# Fitting a nanobody to an ectoine hydroxylase-related dioxygenase

A phenylalanine in a loop near the target's N terminus is the landmark of this site, which continues across strands rich in isoleucine. The target is an ectoine hydroxylase-related dioxygenase (phytanoyl-CoA dioxygenase family) from Bacteroidota, and the binder is a 123-residue nanobody. Every structure and effect here comes from comparing computed models, not from measurement.

Target sequence: MVKEIFGEKYFVVKSIYFDKPETSNWYVAYHQDLTISVDKKLDVPDFGPWTTKQNQFAVQPPLPILENIYTIRIHLDDTDENNGALKVVPKSHSKGIYRPETIDWKVETEEICNVEKGGIMIMKPLTLHGSNRTTNGKKRRVIHIEFSDMELPEVLQWSERMY

Starting nanobody: EVQLVESGGGLVQPGRSLTLSCAASGFTFSYSLMGWYRQAPGKQRELVAAIVKSAAVYADSVKGRFTISRDNAKNSIYLQMNSLRPEDTALYYCAKLVIDPDRIPVPASDHYWGQGTQVTVSS

This is the structural model for those sequences.
Amino acid sequence: MVKEIFGEKYFVVKSIYFDKPETSNWYVAYHQDLTISVDKKLDVPDFGPWTTKQNQFAVQPPLPILENIYTIRIHLDDTDENNGALKVVPKSHSKGIYRPETIDWKVETEEICNVEKGGIMIMKPLTLHGSNRTTNGKKRRVIHIEFSDMELPEVLQWSERMY
Amino acid sequence: EVQLVESGGGLVQPGRSLTLSCAASGFTFSYSLMGWYRQAPGKQRELVAAIVKSAAVYADSVKGRFTISRDNAKNSIYLQMNSLRPEDTALYYCAKLVIDPDRIPVPASDHYWGQGTQVTVSS
């Protein structure tokens, strides 16, 4: 059965190649990815808070925008718990803004996402995820592509959208 | 039924070029995540390049030398391989990559694979 997530309305909003050393060599606590990259900082209703780094503008959009983003990660190296594999709370992406300090571990579970070289993960930004400290010097190279089917308010543009 | 048929492999000298083709059928091609993988003897199958809509990505070892492209009218993807090296010798597979947000990760066995076309780079 073929699953067709990326129909006509979906477009690329970000494409990143990671040679993942710095941020992946250390413990990353559970979090959701709550921001998008846009072309400028502007006071738009229901958009905020803002972050500005080196002419890059990030903002937390309304929840429906976050709920309609998919991330594809293509692993160029074998990834396991010893070299920074993601850990996730399964299905947490469907629970809205989910503060990690409120996780009830009597209900929620944790899964380590082991991925063979050339393997693919698909994930939504609202999935609670983190990673444990790396225990060796193995590389973790990942290609990261984000997609959305949601247009932004007329005054904002996705900064890295590919038409 | 998904079908993927690779062609264009062969024996070439180092520094030369080849173009691989993959003809696809049995699914909505224009929006599919497609890729080229390769497997050298005794090694794991590895990604070479992938393409979805306008986005193309490459493994480090081929970046700058290989180009993936797609032709939606012909339901085909291509791999232009320039400046070939002996280490590019492998069986090259076309893949239609399955995407399922409820399965993290999707196992390699669930993707659709062609039968492969051999590329041999040798003096």
């Amino acid at each position: 059965m073929v699953k067709e997530i990326f129909g006509e309305k979906y477009f690329v909003v970000k494409s990143i190649y990671f040679d993942k050393p710095e941020t992946s060599n250390w413990y990353v606590a559970y979090h959701q990815d709550l921001t998008i990259s846009v072309d400028k900082k502007l006071d738009v209703p229901d958009f905020g808070p803002w972050t500005t780094k080196q002419n890059q503008f990030a903002v937390q959009p309304p929840l429906p925008i976050l709920e309609n983003i998919y991330t594809i990660r293509i692993h160029l190296d074998d990834t396991d718990e010893n070299n920074g594999a993601l850990k996730v709370v399964p299905k947490s992406h469907s629970k809205g803004i989910y503060r990690p300090e409120t996780i009830d571990w009597k209900v929620e579970t944790e899964e380590i996402c082991n991925v063979e070289k050339g393997g693919i993960m698909i994930m939504k930004p609202l999935t609670l995820h983190g990673s444990n400290r790396t225990t060796n010097g193995k590389k973790r190279r990942v290609i990261h592509i984000e997609f959305s089917d949601m247009e932004l308010p007329e005054v904002l543009q996705w900064s890295e959208r590919m038409y | 039924e998904v079908q993927l048929v690779e062609s264009g492999g062969g024996l070439v000298q180092p520094g030369r070029s080849l173009t691989l083709s993959c003809a696809a059928s049995g699914f909505t091609f224009s929006y599919s995540l497609m890729g080229w993988y390769r497997q050298a003897p005794g090694k794991q199958r590895e990604l070479v390049a992938a393409i979805v809509k306008s986005a193309a990505v490459y493994a480090d070892s081929v970046k700058g030398r290989f180009t993936i492209s797609r032709d939606n009218a012909k339901n085909s993807i291509y791999l232009q391989m320039n400046s070939l090296r002996p280490e590019d010798t492998a069986l090259y597979y076309c893949a239609k990559l399955v995407i399922d947000p409820d399965r993290i990760p999707v196992p390699a066995s669930d993707h659709y694979w062609g039968q492969g076309t051999q590329v041999t780079v040798s003096s």

Numbering is sequential along each chain, and residues belong to the nanobody unless marked as the target's. Each candidate is made from, and compared with, the best design so far, the parent sequence.

## The target's N-terminal loop and hydrophobic strands

In silico, Y31I with I99E should lower affinity. In the parent, Y31 lies against target F6, G7 and E8, and I99 against target I5, F6 and I122. The candidate cannot be placed reliably. A carboxylate among those greasy side chains is a plausible cause, though the mutations are not separated.

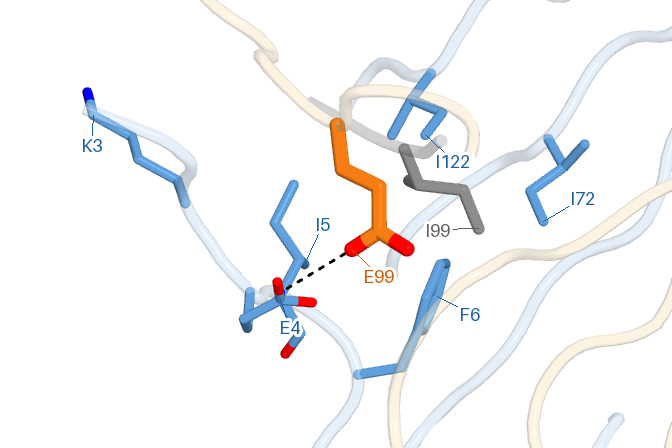
I99E near target I5, F6, I72 and I122, with the old side chain gray, the new one orange and target residues blue. Throughout, dashed lines are the polar contacts of just the one model drawn; some don't hold up in repeat predictions, and the text doesn't count them.

For L33K, predicted affinity is sharply diminished versus the parent sequence. L33 rests on target I72, and with lysine no dependable binding mode emerges, probably because burying a charge there is costly.

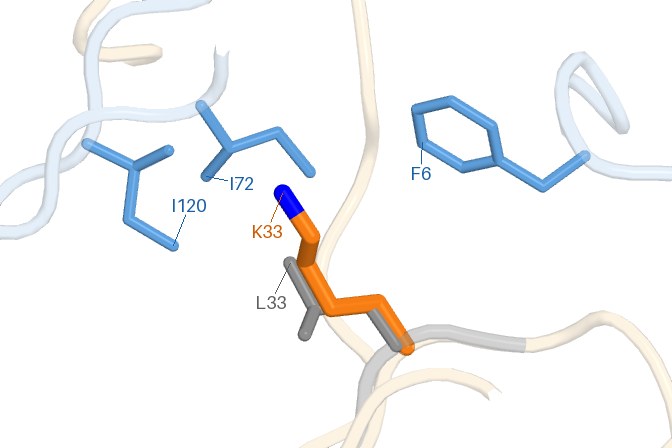
L33K laid onto the parent's pose, with target F6, I72 and I120.

If we introduce V57L, we can expect looser binding. V57 in CDR2 touches target I143 and I145, while leucine keeps only the latter. Both side chains are hydrophobic, so shape seems to matter.

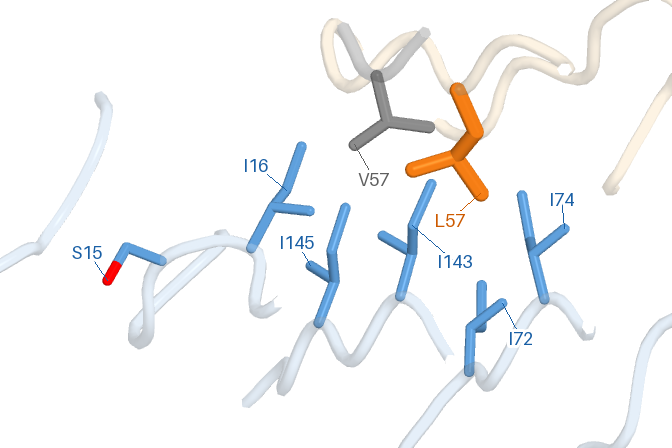
V57L with target S15, I143 and I145.

Taken on its own, K96G is predicted to disfavor binding. K96 leans on target V2, and the candidate's placement is uncertain. Glycine removes that side chain and may also loosen the base of CDR3.

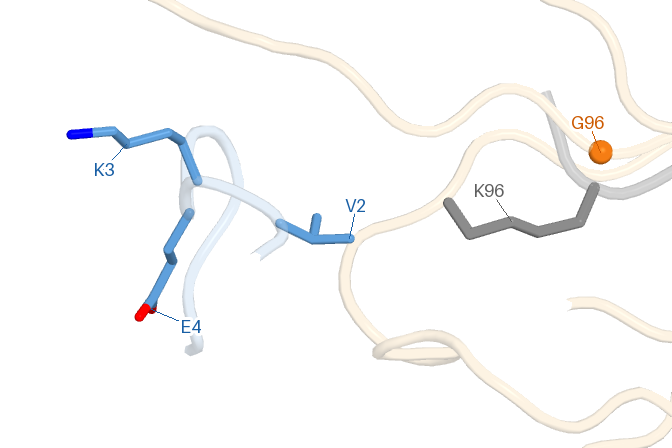
K96G with target V2, K3 and E4.

Swap in Y58W and I99E, and the nanobody is predicted to end up a much weaker binder. Y58 only grazes target I143, while I99 occupies its hydrophobic patch. Neither candidate carrying E99 docks convincingly, which casts suspicion on the glutamate, although tryptophan may add to the loss.

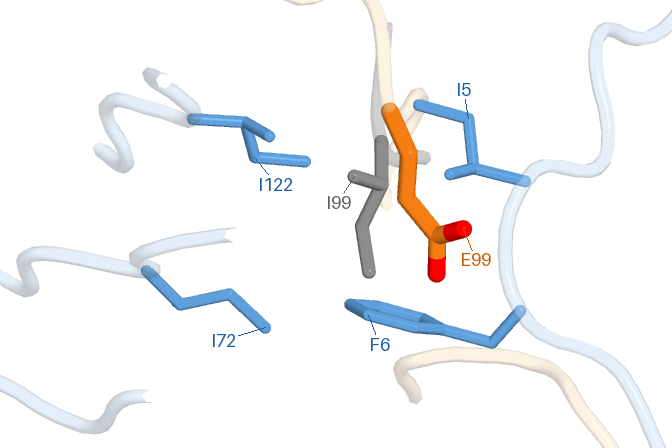
I99E with target I5, F6, I72 and I122.

## CDR3 along target V115, and the neighboring binder loops

P105Y appears to improve binding in the model and is carried forward. Tyrosine sits on target V115 as proline does, but neighboring I104 gains a backbone-to-backbone hydrogen bond with target I122. Removing proline may free the loop to pair with that strand. The gain comes despite losses that include Y37's hydrogen bond to target G118 and I104's contact with target M121.

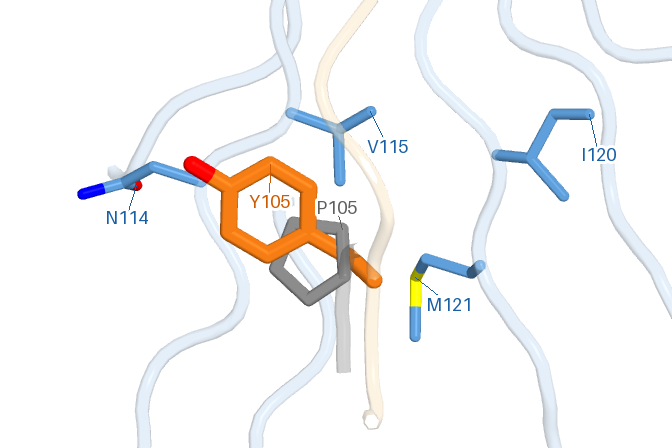
P105Y with target N114, V115, I120 and M121.

In silico, V52A with V98D should lower affinity greatly. V52 covers target I145 and F147, and V98 brushes target I120. The candidate has no trustworthy pose. Alanine would shrink one hydrophobic contact and aspartate would put charge beside another, so either could be responsible.

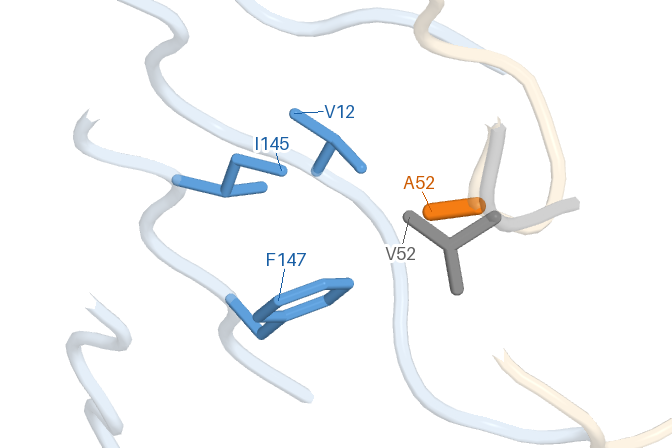
V52A laid onto the parent's pose, with target V12, I145 and F147.

With S32H, computed affinity is diminished. Serine hardly reaches target E4, whereas histidine lies against it and forms a hydrogen bond. However, Y31 loses target F6, so the new polar contact may come at the price of aromatic packing.

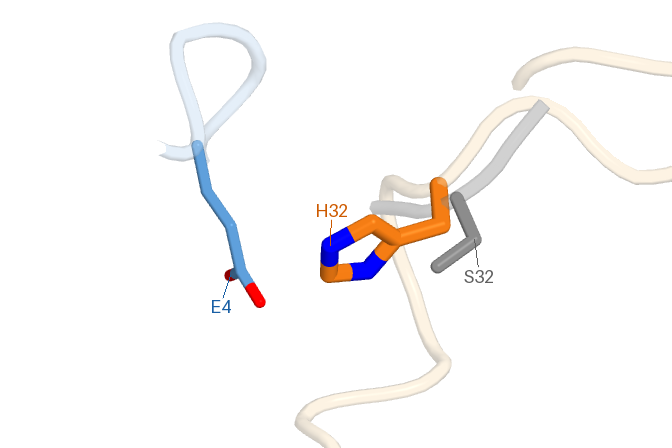
S32H with target E4.

If we introduce Y105R, the prediction is tighter binding, and this becomes the parent sequence. Arginine keeps target V115, adds target C113, hydrogen bonds to the backbone of target N114 and forms a salt bridge with target E111. Its long nonpolar stem and charged tip seem to suit a hydrophobic patch with an acidic rim.

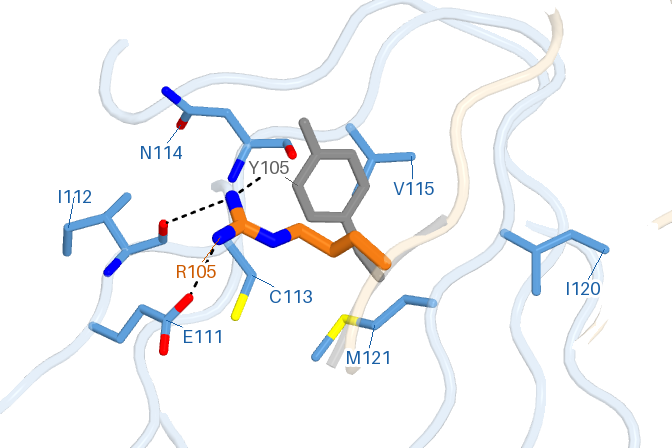
Y105R with target E111, C113, N114 and V115.

Taken as a pair, Y31V and Y112V appear binding-neutral in the model and are not kept. V31 touches target G7 and E8 just as Y31 now does, while V112 gives up steady contact with target V2. Neither ring seems essential in this parent.

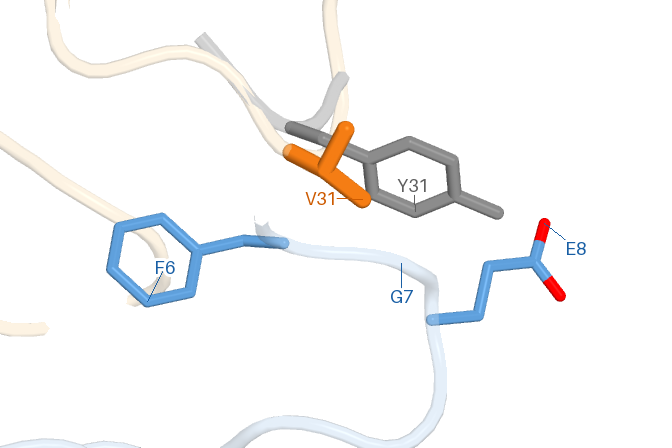
Y31V with target F6, G7 and E8.

## CDR2 and CDR3 across the target's strands

Swap in V57F and L97Y, and the nanobody ends up a stronger predicted binder, so both are kept. V57 now touches only target I143, whereas phenylalanine spans target S15, I143 and I145. Y97 retains leucine's contacts with target I74 and I120, and Y31 regains target F6. Flat rings may cover these strands more fully, but neither mutation can take sole credit.

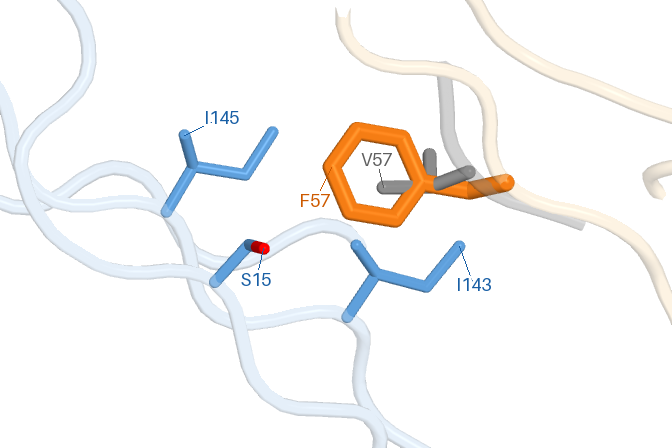
V57F with target S15, I143 and I145.

F57V with R105P appears to impair modelled binding severely. Valine retreats to target I143 alone. Proline still touches target C113 and V115, but loses the salt bridge to target E111 and the hydrogen bond to target N114. This candidate is simply the starting nanobody plus L97Y, so that mutation alone does not sustain the gains.

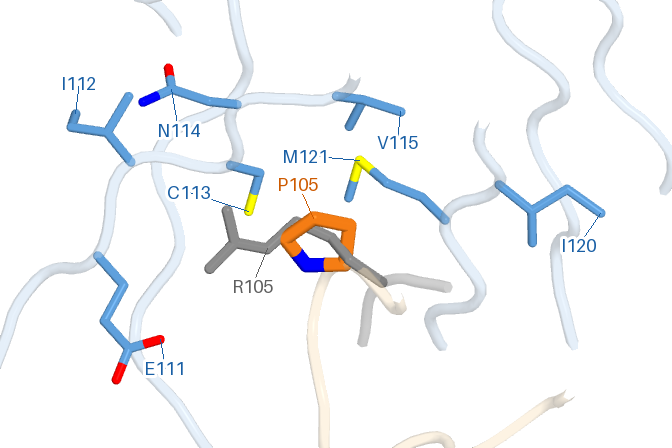
R105P with target E111, C113, N114 and V115.

In silico, I104F with V106Y should lower affinity. Both positions keep their backbone hydrogen bonds, to target I122 and I120 respectively. F104 adds packing against target E111 and C113, and Y106 against target I122. These added contacts do not explain the loss.

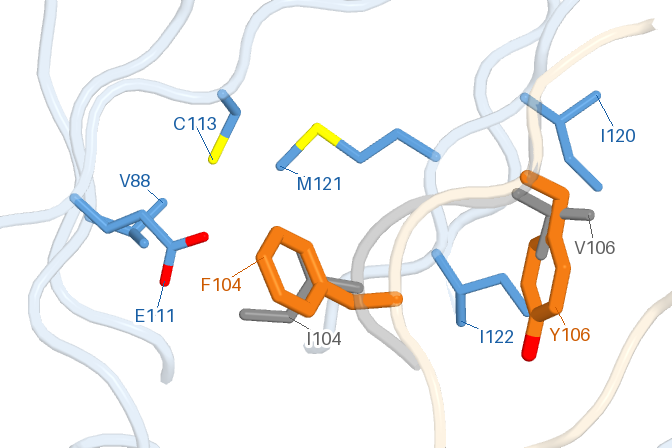
I104F and V106Y with target E111, C113, I120 and I122.

For I99V with I104L, predicted affinity is improved, and both join the parent sequence. V99 keeps target I5 and F6 while trading target I122 for target I72. L104 preserves the backbone pairing and settles against target C113 and M121. These modest changes of shape may refine the hydrophobic fit, although their separate contributions are unknown.

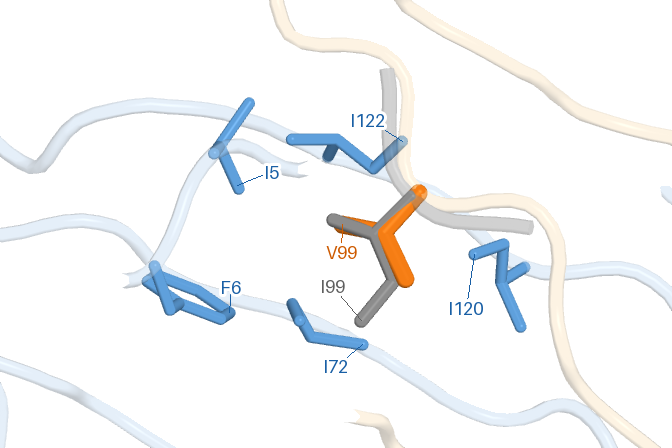
I99V with target I5, F6, I72 and I122.

If we introduce L104I and R105T, we can expect steady binding, and the parent stays. I104 loses the packing against target C113 and M121. T105 holds target C113 and V115 without arginine's polar contacts, while D60 regains a hydrogen bond to target Y17. The salt bridge to target E111 therefore seems dispensable in this setting.

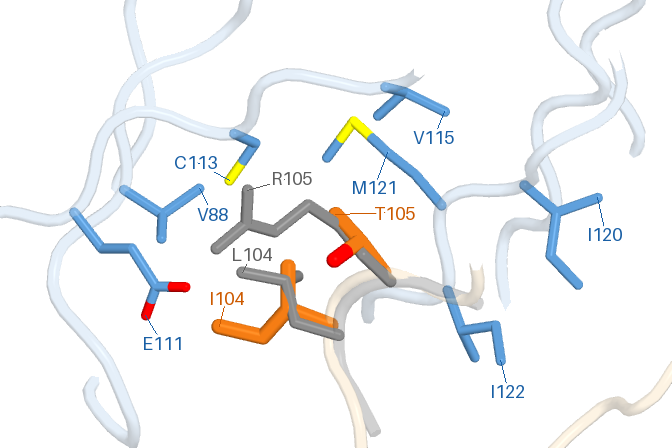
L104I and R105T with target E111, C113, V115 and M121.

Taken together, L33H and L104F are predicted to disfavor binding strongly. Position 33 shifts from target I74 to target F147. F104 adds target V88 and I122 to leucine's packing partners, but V106 stops packing against target I120. Histidine may be too polar for its surroundings, or phenylalanine too bulky for the loop, and both readings fit earlier candidates.

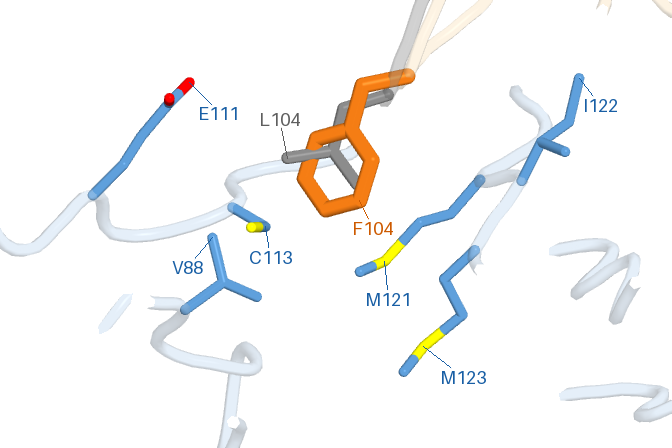
L104F with target V88, C113, M121 and I122.

## The base of CDR3 and the target's N terminus

Swap in Y112F, and the nanobody is expected to bind much like the parent sequence, which is retained. Either ring rests on target V2, so the hydroxyl seems to contribute little.

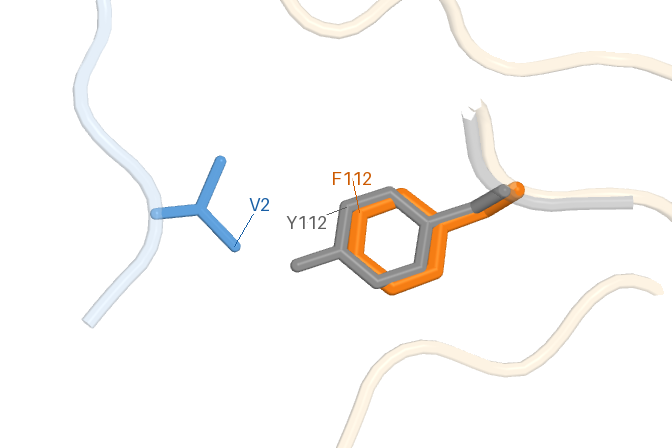
Y112F with target V2.

K96H with R103W appears to impair predicted binding. In this parent, K96 forms a salt bridge with target E4, which histidine scarcely reaches. Position 103 only skims target I122 with either side chain. The lost charge pair is the likelier cause, though tryptophan cannot be cleared.

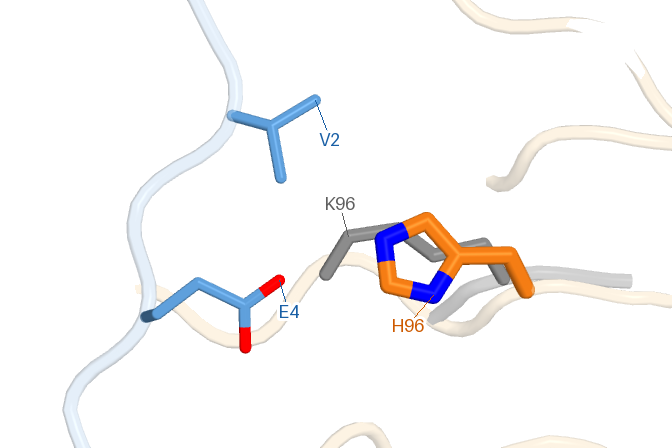
K96H with target V2 and E4.

## The whole interface

The best design carries V57F, L97Y, I99V, I104L and P105R. It has a confidently modelled interface and is predicted to bind far better than the starting nanobody.

Final sequence: EVQLVESGGGLVQPGRSLTLSCAASGFTFSYSLMGWYRQAPGKQRELVAAIVKSAAFYADSVKGRFTISRDNAKNSIYLQMNSLRPEDTALYYCAKYVVDPDRLRVPASDHYWGQGTQVTVSS

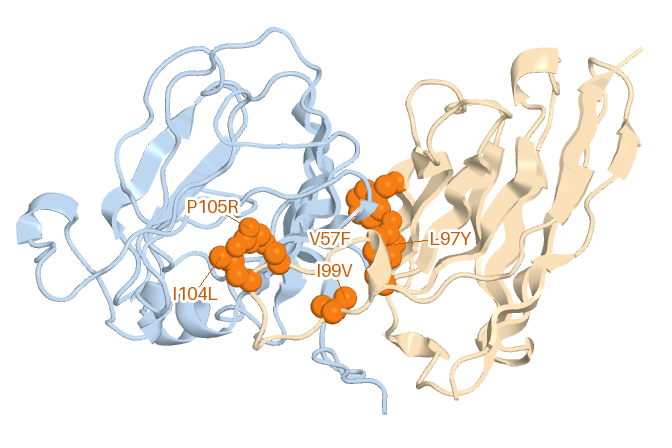
The final complex, with the target pale blue, the binder pale orange and side chains that differ from the start as orange spheres.

The predictions favor a CDR3 that pairs its backbone with target I122 and I120 through positions 104 and 106. Leucine or isoleucine suits 104. At 105, arginine outperforms tyrosine, which outperforms proline, and threonine is tolerated alongside I104. Position 99 does well with a small branched hydrophobe against target I5 and F6.

Across the strands, the favored combination is L33 and Y97 on target I74, V52 on target F147, and F57 over target I143 and I145. At the rim, lysine is preferred at 96, opposite target E4, while positions 31 and 112 are more forgiving.

The models argue against charge at 33, leucine at 57 and glycine at 96. Paired mutations also cast doubt on histidine at 33, alanine at 52, acids at 98 or 99, and aromatic bulk at 104 and 106. Overall, the predictions favor well-fitted hydrophobic side chains over simply adding contacts.